Designing a nanobody against the iron-binding protein IscA

The target was IscA from Nocardioides, an iron-binding protein involved in Fe-S cluster assembly.

Target sequence: MLTLTENARDILRKVPHQPELGPGAGLRISRSQAGDGVFLTSLTHAPRRGDEVLDDDGARVFLGPLAAERYDGGRLDARTDPQGRIEFVVRRAS

Starting nanobody: QVKLEESGGGLVQAGGSLRLSCAASERLGDTSRMAWFRQAPGAEREFVAVISWGGGSTYYADSVKGRFTISRDNAKVTVYLQMNNLKREDTAVYFCAVFDYTPTEGEEVFRTYWGQGTQVTVSS

Computed backbone of the complex, before any changes:
């Protein structure tokens, strides 16, 4: 199971308050459909069918099946880059 | 860190063509991807097309397949969307996005950058 840091929880609890996303919104992590082996993050208004849903008191993460496997036992953090933009960082289980 | 500048939007008659461009301010790594999304009035932002930066593989939403072509110019750090046979349903603000995925030892970093959007309006 993926766990969240305090910073990740704080940032993700704000996502449902954004006017474009709505109260069920969260961070989705999934495998790219372009066949390039890359994983993606996006802010979405709802999980897709088959996603693993994590809800830590309003901080929501939706894991596509391949992301759920890859990041099992990992730790999701969020931090601000030097330009004030939010980065998501996953430390994978060893 | 990455700034995106879209151009090429405008007003066009149904059946017509437009070419959108999006220039990134920094070079992109092989695991990065550039994409186009669009948002019609009162609708959610929806995926249109994506190209992987390293390999050039592409993927399209079903609604645009066969009509739209995404391409890239690595030297100019620019992605293009060639839109042919435009329909009124294609009217939207088109957004460029970069998905920057940087695997490092022990950590994986995900960044997403969005352009400001360019309006495409298809008239009958």
């Amino acid at each position: 199971m993926l766990t969240l840091t305090e910073n990740a929880r704080d940032i993700l609890r704000k996502v449902p308050h954004q006017p474009e996303l709505g109260p069920g919104a969260g961070l989705r992590i999934s495998r790219s459909q372009a066949g390039d082996g890359v994983f993606l993050t996006s802010l979405t208004h709802a999980p897709r069918r088959g996603d693993e849903v994590l809800d830590d008191d309003g901080a929501r993460v939706f894991l596509g099946p391949l992301a759920a496997e890859r990041y099992d036992g990992g730790r999701l953090d969020a931090r601000t880059d030097p330009q004030g933009r939010i980065e998501f960082v996953v430390r994978r289980a060893s | 860190q990455v700034k995106l500048e879209e151009s090429g939007g405008g007003l066009v008659q149904a059946g017509g063509s437009l070419r959108l461009s999006c220039a990134a301010s920094e070079r992109l790594g092989d695991t990065s991807r550039m994409a186009w999304f669009r948002q019609a009035p009162g609708a959610e932002r929806e995926f249109v097309a994506v190209i992987s930066w390293g390999g050039g593989s592409t993927y399209y939403a079903d609604s645009v397949k066969g009509r739209f072509t995404i391409s890239r110019d690595n030297a100019k750090v620019t992605v293009y969307l060639q839109m042919n046979n435009l329909k009124r349903e294609d009217t939207a603000v088109y957004f460029c996005a970069v998905f920057d995925y940087t695997p490092t030892e022990g950590e994986e970093v995900f960044r997403t950058y969005w352009g400001q959007g360019t309006q495409v309006t298809v008239s009958s």

Residues are numbered sequentially along each chain, not by an antibody scheme. The site on the target comprised the loop from S32 to V38, the strand from F39 to T41, helical residues R70 and Y71, and the largely strand-forming stretch from R85 to R92. The starting nanobody laid CDR3 along that stretch, while CDR1 and CDR2 faced the loop. Its framework touched target H45 and R85.

Every structure and binding effect described here was computed, not measured. Each candidate was made from the running best, initially the starting nanobody, and compared with it. Below, residues belong to the binder unless marked as the target's.

1. The E108→V candidate was predicted to bind less avidly than the running best. In CDR3, E108 had formed salt bridges with target R70 and R92, a hydrogen bond with target Y71, and a backbone pairing with target V90. The candidate could not be placed reliably on the target. Valine has no carboxylate to offer these basic and polar partners, which probably explains the loss.

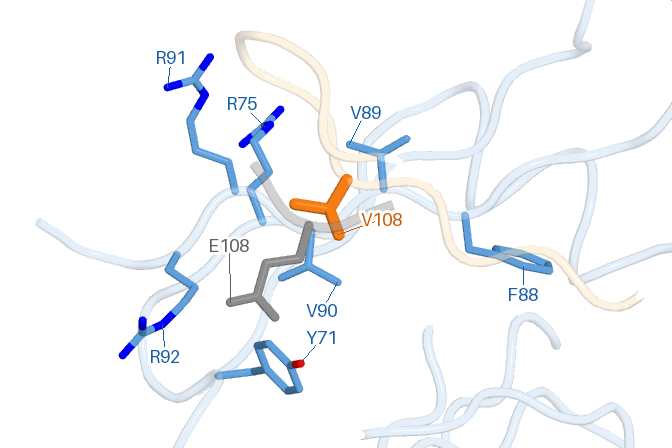
E108→V overlaid on the earlier design's pose near target Y71, V90 and R92, with the old side chain gray, the new one orange and target residues blue. Throughout, dashed lines are the polar contacts of just the one model drawn; the text goes by what most predictions agree on, which may be fewer bonds.

2. Together, R111→L and T112→I in CDR3 were computed to reduce affinity. R111 had rested against target E87 and formed a salt bridge with it, whereas T112 only grazed target T41. No dependable complex emerged. Leucine's inability to pair with an acid is a plausible cause, although the changes were not separated.

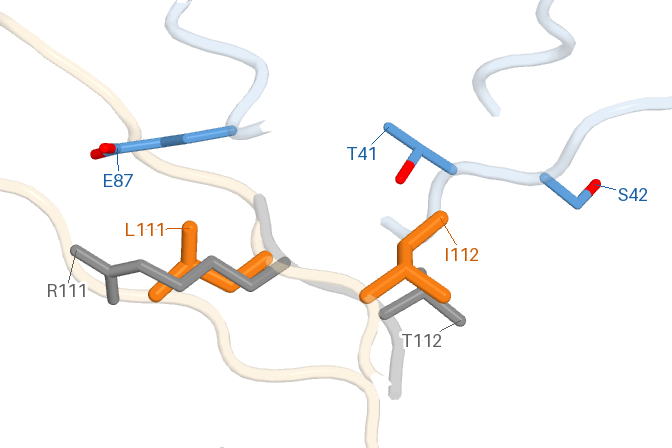
R111→L and T112→I near target T41, S42 and E87.

3. According to the prediction, the candidate with R111→N and Y113→E bound worse than the running best. Asparagine is too short and neutral to reproduce the salt bridge to target E87. Glutamate removed the CDR3 ring that had lain against target R85, and although it might in principle pair with that arginine, the binding geometry was too uncertain to tell.

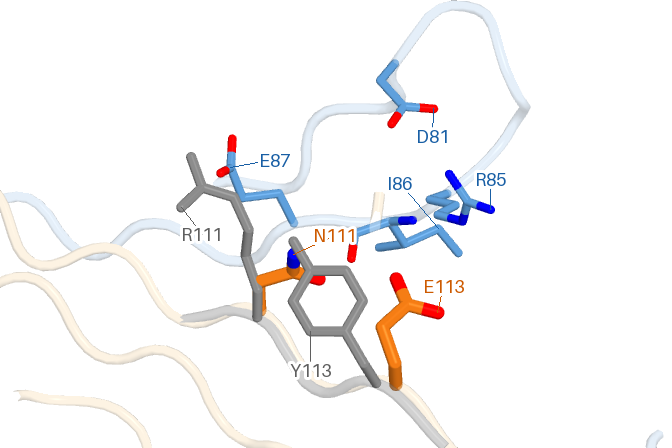
R111→N and Y113→E near target D81, R85 and E87.

4. The candidate with Y59→V, Y101→F and E107→L was expected to bind less avidly than the running best. Y59 in CDR2 had hydrogen-bonded to target Q33. In CDR3, Y101 had hydrogen-bonded to target R70, and E107 had formed a salt bridge with target R91. No trustworthy arrangement was found. Each change removed a polar group that had a partner, so any of them could have contributed.

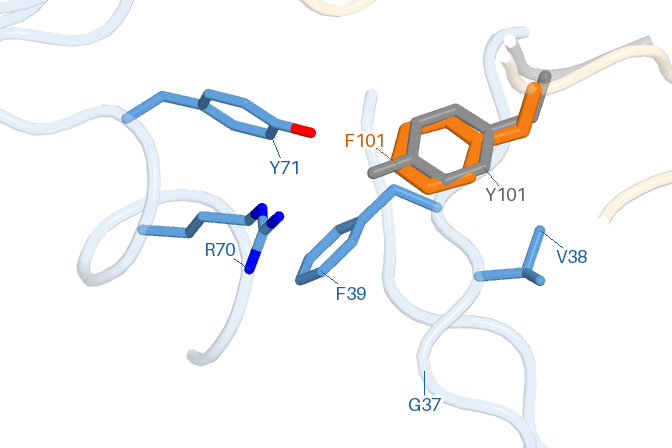
Y101→F near target V38, F39, R70 and Y71.

5. The combination of Y101→F, F110→N and Y113→P was modelled as affinity-reducing. F110 had nestled among target F39, T41, F88 and V90, with its backbone paired to target F88. Asparagine is a poor substitute in such largely nonpolar surroundings. The candidate also lacked the Y101 hydroxyl and had a backbone-restricting proline facing target R85. With its position on the target unresolved, these effects could not be distinguished.

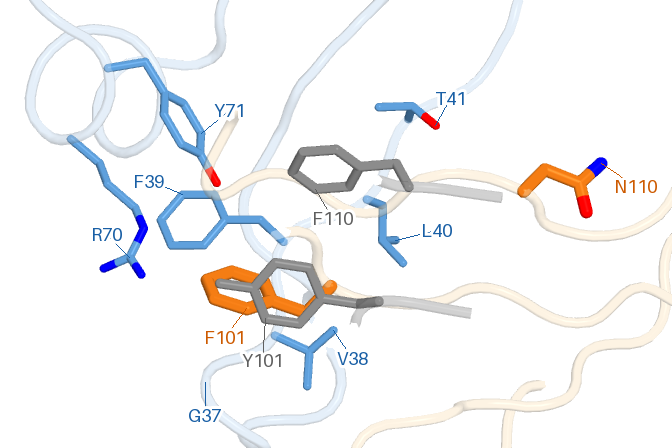
Y101→F and F110→N overlaid on the earlier design's pose near target V38, F39, T41 and R70.

6. The F110→H candidate was predicted to bind worse than the running best, and it yielded no reliable complex. Histidine retains a flat ring but is smaller and more polar than phenylalanine. Because this change stood alone, it suggested that the patch around target F39, F88 and V90 favors a hydrophobic side chain, and that a ring alone is insufficient.

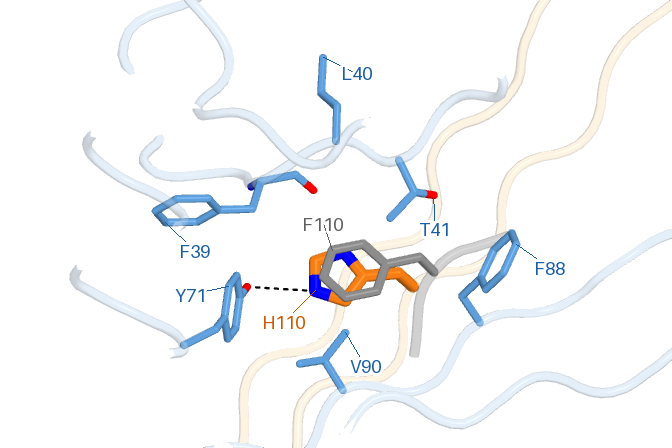
F110→H among target F39, T41, Y71, F88 and V90.

7. The candidate with G106→Y and R111→Y was likely, by the calculation, to bind less avidly than the running best. G106 in CDR3 had only brushed target V90, R91 and R92. The candidate's placement was uncertain. A bulky ring there may have disturbed the loop, but the salt bridge to target E87 was also forfeited, as in candidates 2 and 3.

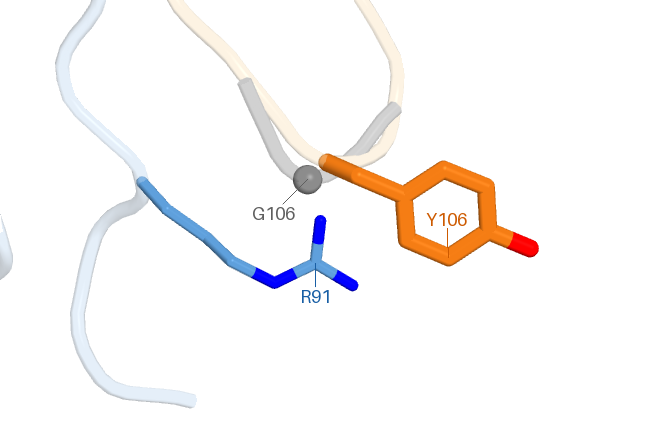
G106→Y beside target R91.

8. Pairing S52→T with Y101→G lowered the predicted affinity. S52 in CDR2 had rested against target D36, and Y101 had covered target V38 while hydrogen-bonding to target R70. No credible complex was obtained. Glycine gives up the entire side chain and loosens the backbone, making it the likelier cause, though the added methyl of threonine was not tested alone.

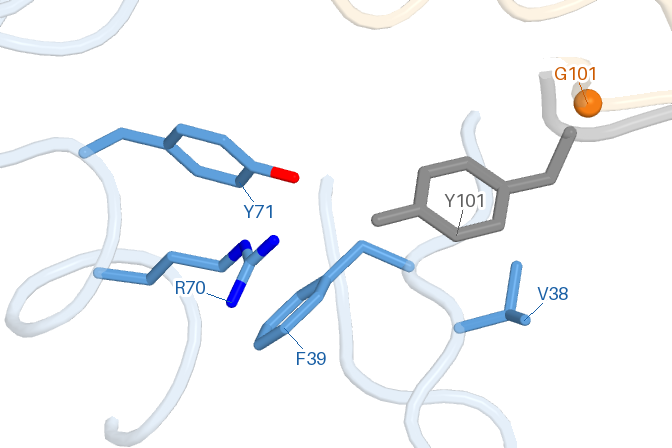
Y101→G near target V38, F39, R70 and Y71.

9. According to the prediction, the candidate with V109→Q and Y113→V bound worse than the running best. V109 in CDR3 had lain against target E87 and V89, and Y113 against target R85. The model could not settle on a binding geometry. Valine suits an extended strand and a nonpolar neighbor better than glutamine does, but losing the tyrosine ring may also have mattered.

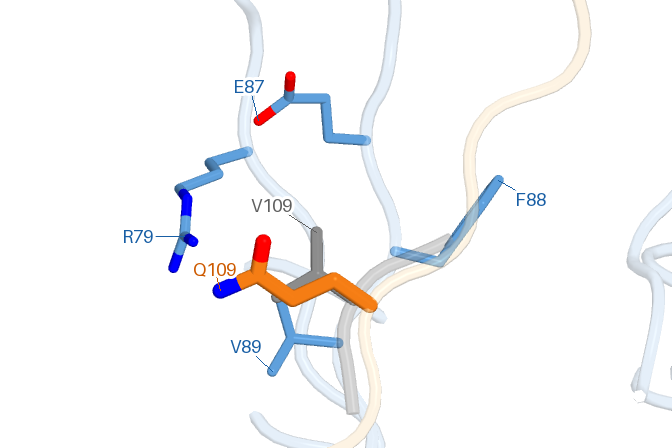
V109→Q near target E87, F88 and V89.

10. The R33→E candidate was predicted to bind far more avidly than the running best. In CDR1, R33 had hydrogen-bonded to target S32 and lain against target S32, V38 and L40. Glutamate kept the hydrogen bond and the contact with target V38, but brought a like charge near target D36. Elsewhere, S52 gained a hydrogen bond to target D36, while Y59 lost contact with target A34 and V109 with target E87. These contacts do not readily explain so large a gain, although the shorter side chain may have let the target loop settle better. The change was carried forward.

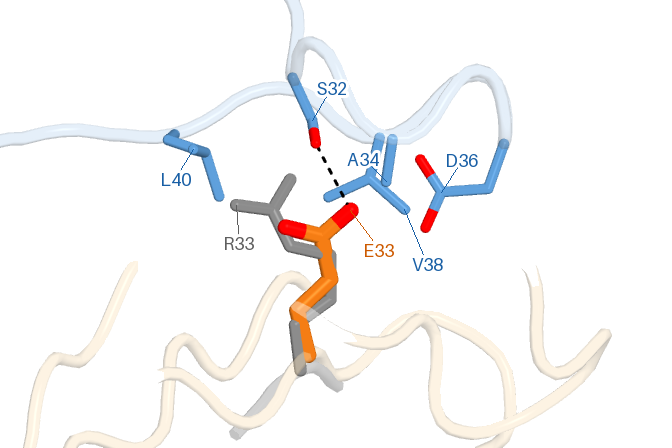
R33→E near target S32, D36, V38 and L40.

11. Together, S57→N and E108→D were computed to enhance affinity. In CDR2, N57 kept serine's hydrogen bond to the backbone of target A34, added one to the backbone of target G35, and rested against target A34. D108 preserved the bonds to target R70, Y71, V90 and R92, consistent with the carboxylate mattering more than its reach. T104 gained a backbone hydrogen bond to target R92, although S52 lost its bond to target D36 and F110 its contact with target V90. Neither change could be credited alone, and both were kept.

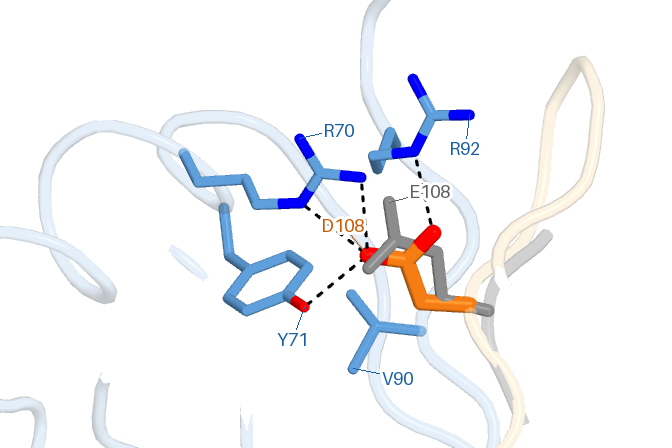
E108→D among target R70, Y71, V90 and R92.

12. In the prediction, the candidate with G55→S, T102→E and G106→D bound much like the running best. S55 gave CDR2 a new hydrogen bond to target D36, and S52 regained its own. D106 kept glycine's backbone pairing with target R92 without forming a salt bridge, and position 102 in CDR3 still had no lasting partner. E107 gained a backbone bond to target R92, but N57 lost its bond to target G35. Gains and losses may have cancelled, and the changes were not adopted.

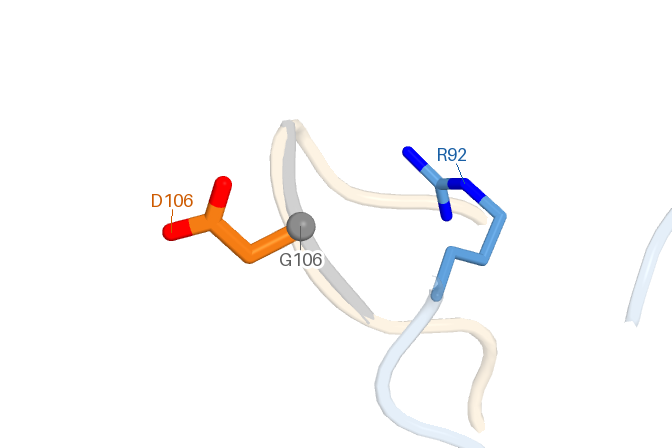
G106→D beside target R92.

13. The candidate with V50→L and D108→K was expected to bind far less avidly than the running best. V50 in CDR2 had merely grazed target A34, whereas D108 had paired with target R70 and R92. No reliable complex remained. Placing a positive charge between those arginines was the probable cause, in keeping with candidate 1, though leucine may have contributed.

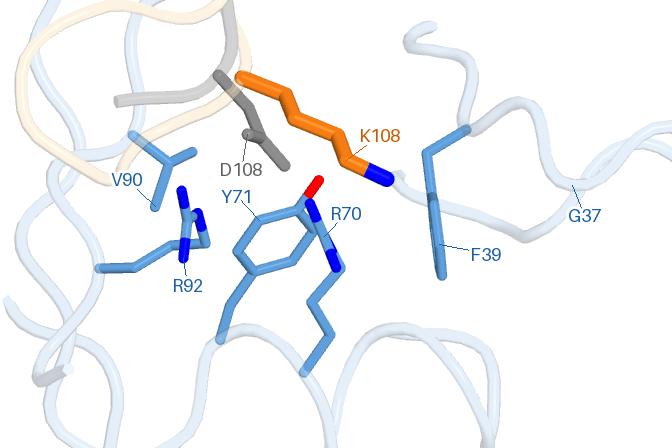
D108→K overlaid on the earlier design's pose near target R70, Y71, V90 and R92.

14. On its own, V50→I reduced the predicted affinity. The larger side chain came within reach of target S32 and L40 as well as A34, but touched them only lightly. Meanwhile N57 lost its hydrogen bond to the backbone of target G35. The extra bulk may have shifted the target loop without providing useful packing.

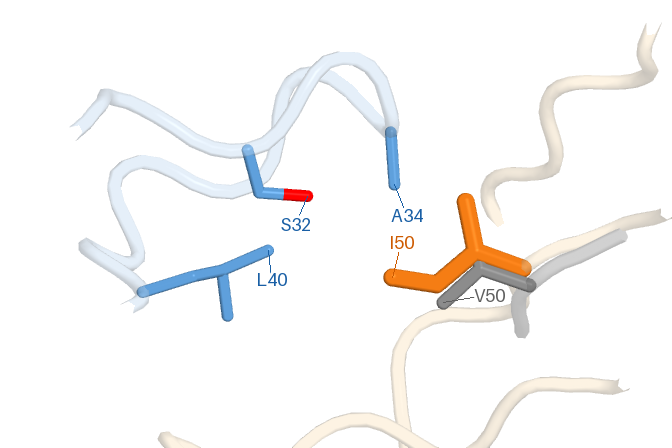
V50→I near target S32, A34 and L40.

15. According to the prediction, the candidate with V50→I, G55→S and G106→D bound better than the running best. I50 again made only light contact. S52, S55 and N57 now all hydrogen-bonded to target D36, although N57 gave up its packing against target A34 and its bond to target G35. D106 formed a salt bridge with target R91, absent in candidate 12, and E107 gained a backbone bond to target R92. Since these changes had not helped in candidates 12 and 14, the benefit apparently depended on their combination. All three were carried forward.

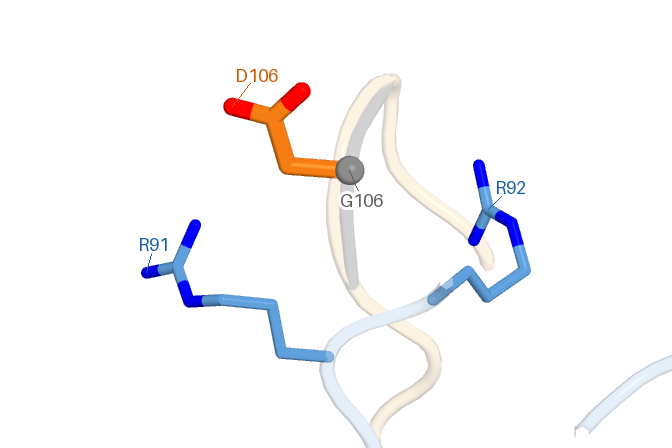
G106→D beside target R91 and R92.

16. The candidate with G29→S and S32→A, both in the binder's CDR1, was predicted to bind about as well as the running best. Neither position held a persistent contact with the target before or after, which probably explains the tolerance. N57 regained contact with target A34 to no evident benefit, and the running best was retained.

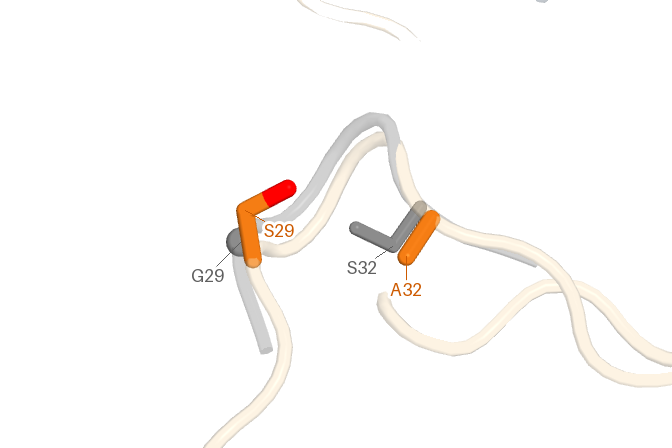
G29→S and S32→A in the binder, with no target residue close enough to be drawn.

17. Combining G29→S with T102→E was computed to be affinity-neutral. Neither the old nor the new side chains engaged the target consistently, though Y113 picked up a contact with target R85. Added negative charge seemed to offer little where it had no partner, and the changes were not kept.

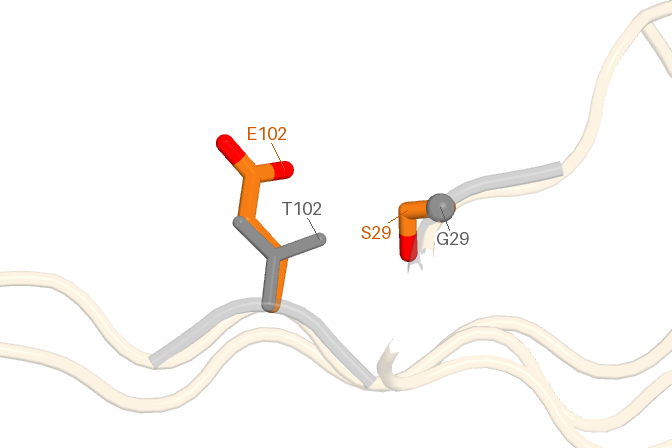
G29→S and T102→E in the binder, with no target residue close enough to be drawn.

18. The candidate with E33→R, S55→G and N57→S was predicted to bind far worse than the running best. R33 kept the hydrogen bond to target S32 and formed a salt bridge with target D36. However, positions 52, 55 and 57 all lost their hydrogen bonds to that aspartate, and S57 no longer bonded to the backbone of target A34. The changes were not separated, but the result agreed with candidate 10 and suggested that the salt bridge was a poor exchange for the CDR2 network.

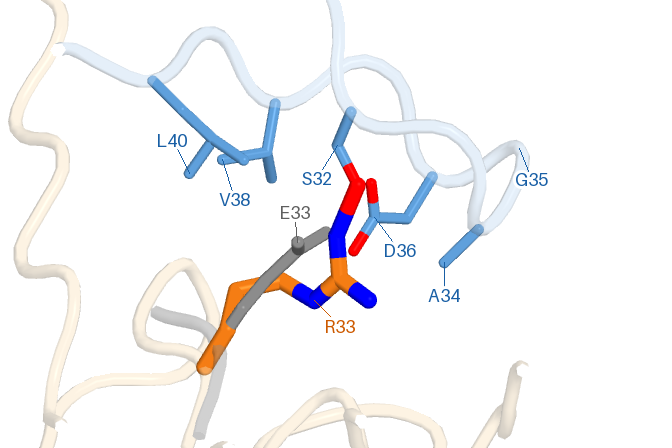
E33→R near target S32, D36, V38 and L40.

The best design overall was candidate 15, carrying R33→E, V50→I, G55→S, S57→N, G106→D and E108→D. It was predicted to bind far better than the starting nanobody, with a confidently modelled interface.

Final sequence: QVKLEESGGGLVQAGGSLRLSCAASERLGDTSEMAWFRQAPGAEREFVAIISWGSGNTYYADSVKGRFTISRDNAKVTVYLQMNNLKREDTAVYFCAVFDYTPTEDEDVFRTYWGQGTQVTVSS

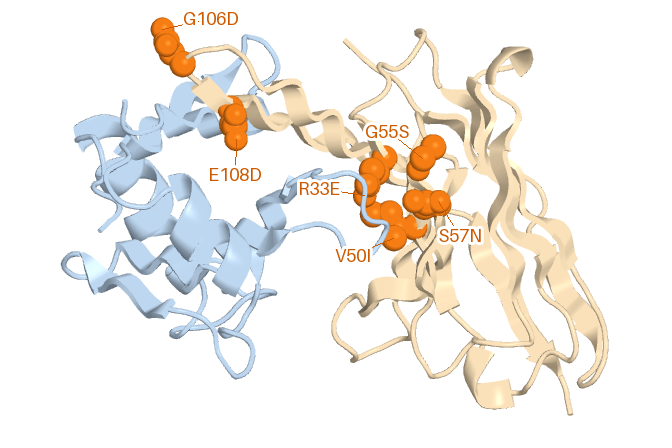
The whole final complex, with the target pale blue, the binder pale orange and the side chains that differ from the start shown as orange spheres.

Against this target, the predictions favored a CDR3 that paired its backbone with target F88, V90 and R92 and matched the surrounding side chains. Position 108 called for an acid facing target R70, Y71 and R92, and position 110 for a hydrophobic ring beside target F39 and F88. The best design also placed acids at 106 and 107 against target R91, valine at 109 against target V89, arginine at 111 against target E87, and tyrosine at 101 between target V38 and R70. Support for these was less direct, since they were changed only in combinations.

At the target loop, the predictions favored glutamate at 33 and small polar side chains at 52, 55 and 57 that could donate hydrogen bonds to target D36. Isoleucine at 50 was favorable only alongside S55 and D106, while binder positions 29, 32 and 102 appeared tolerant. The choices to avoid were a nonpolar or basic residue at 108, a polar residue at 110, probably the loss of arginine at 111, and arginine at 33, however attractive its pairing with target D36 might look.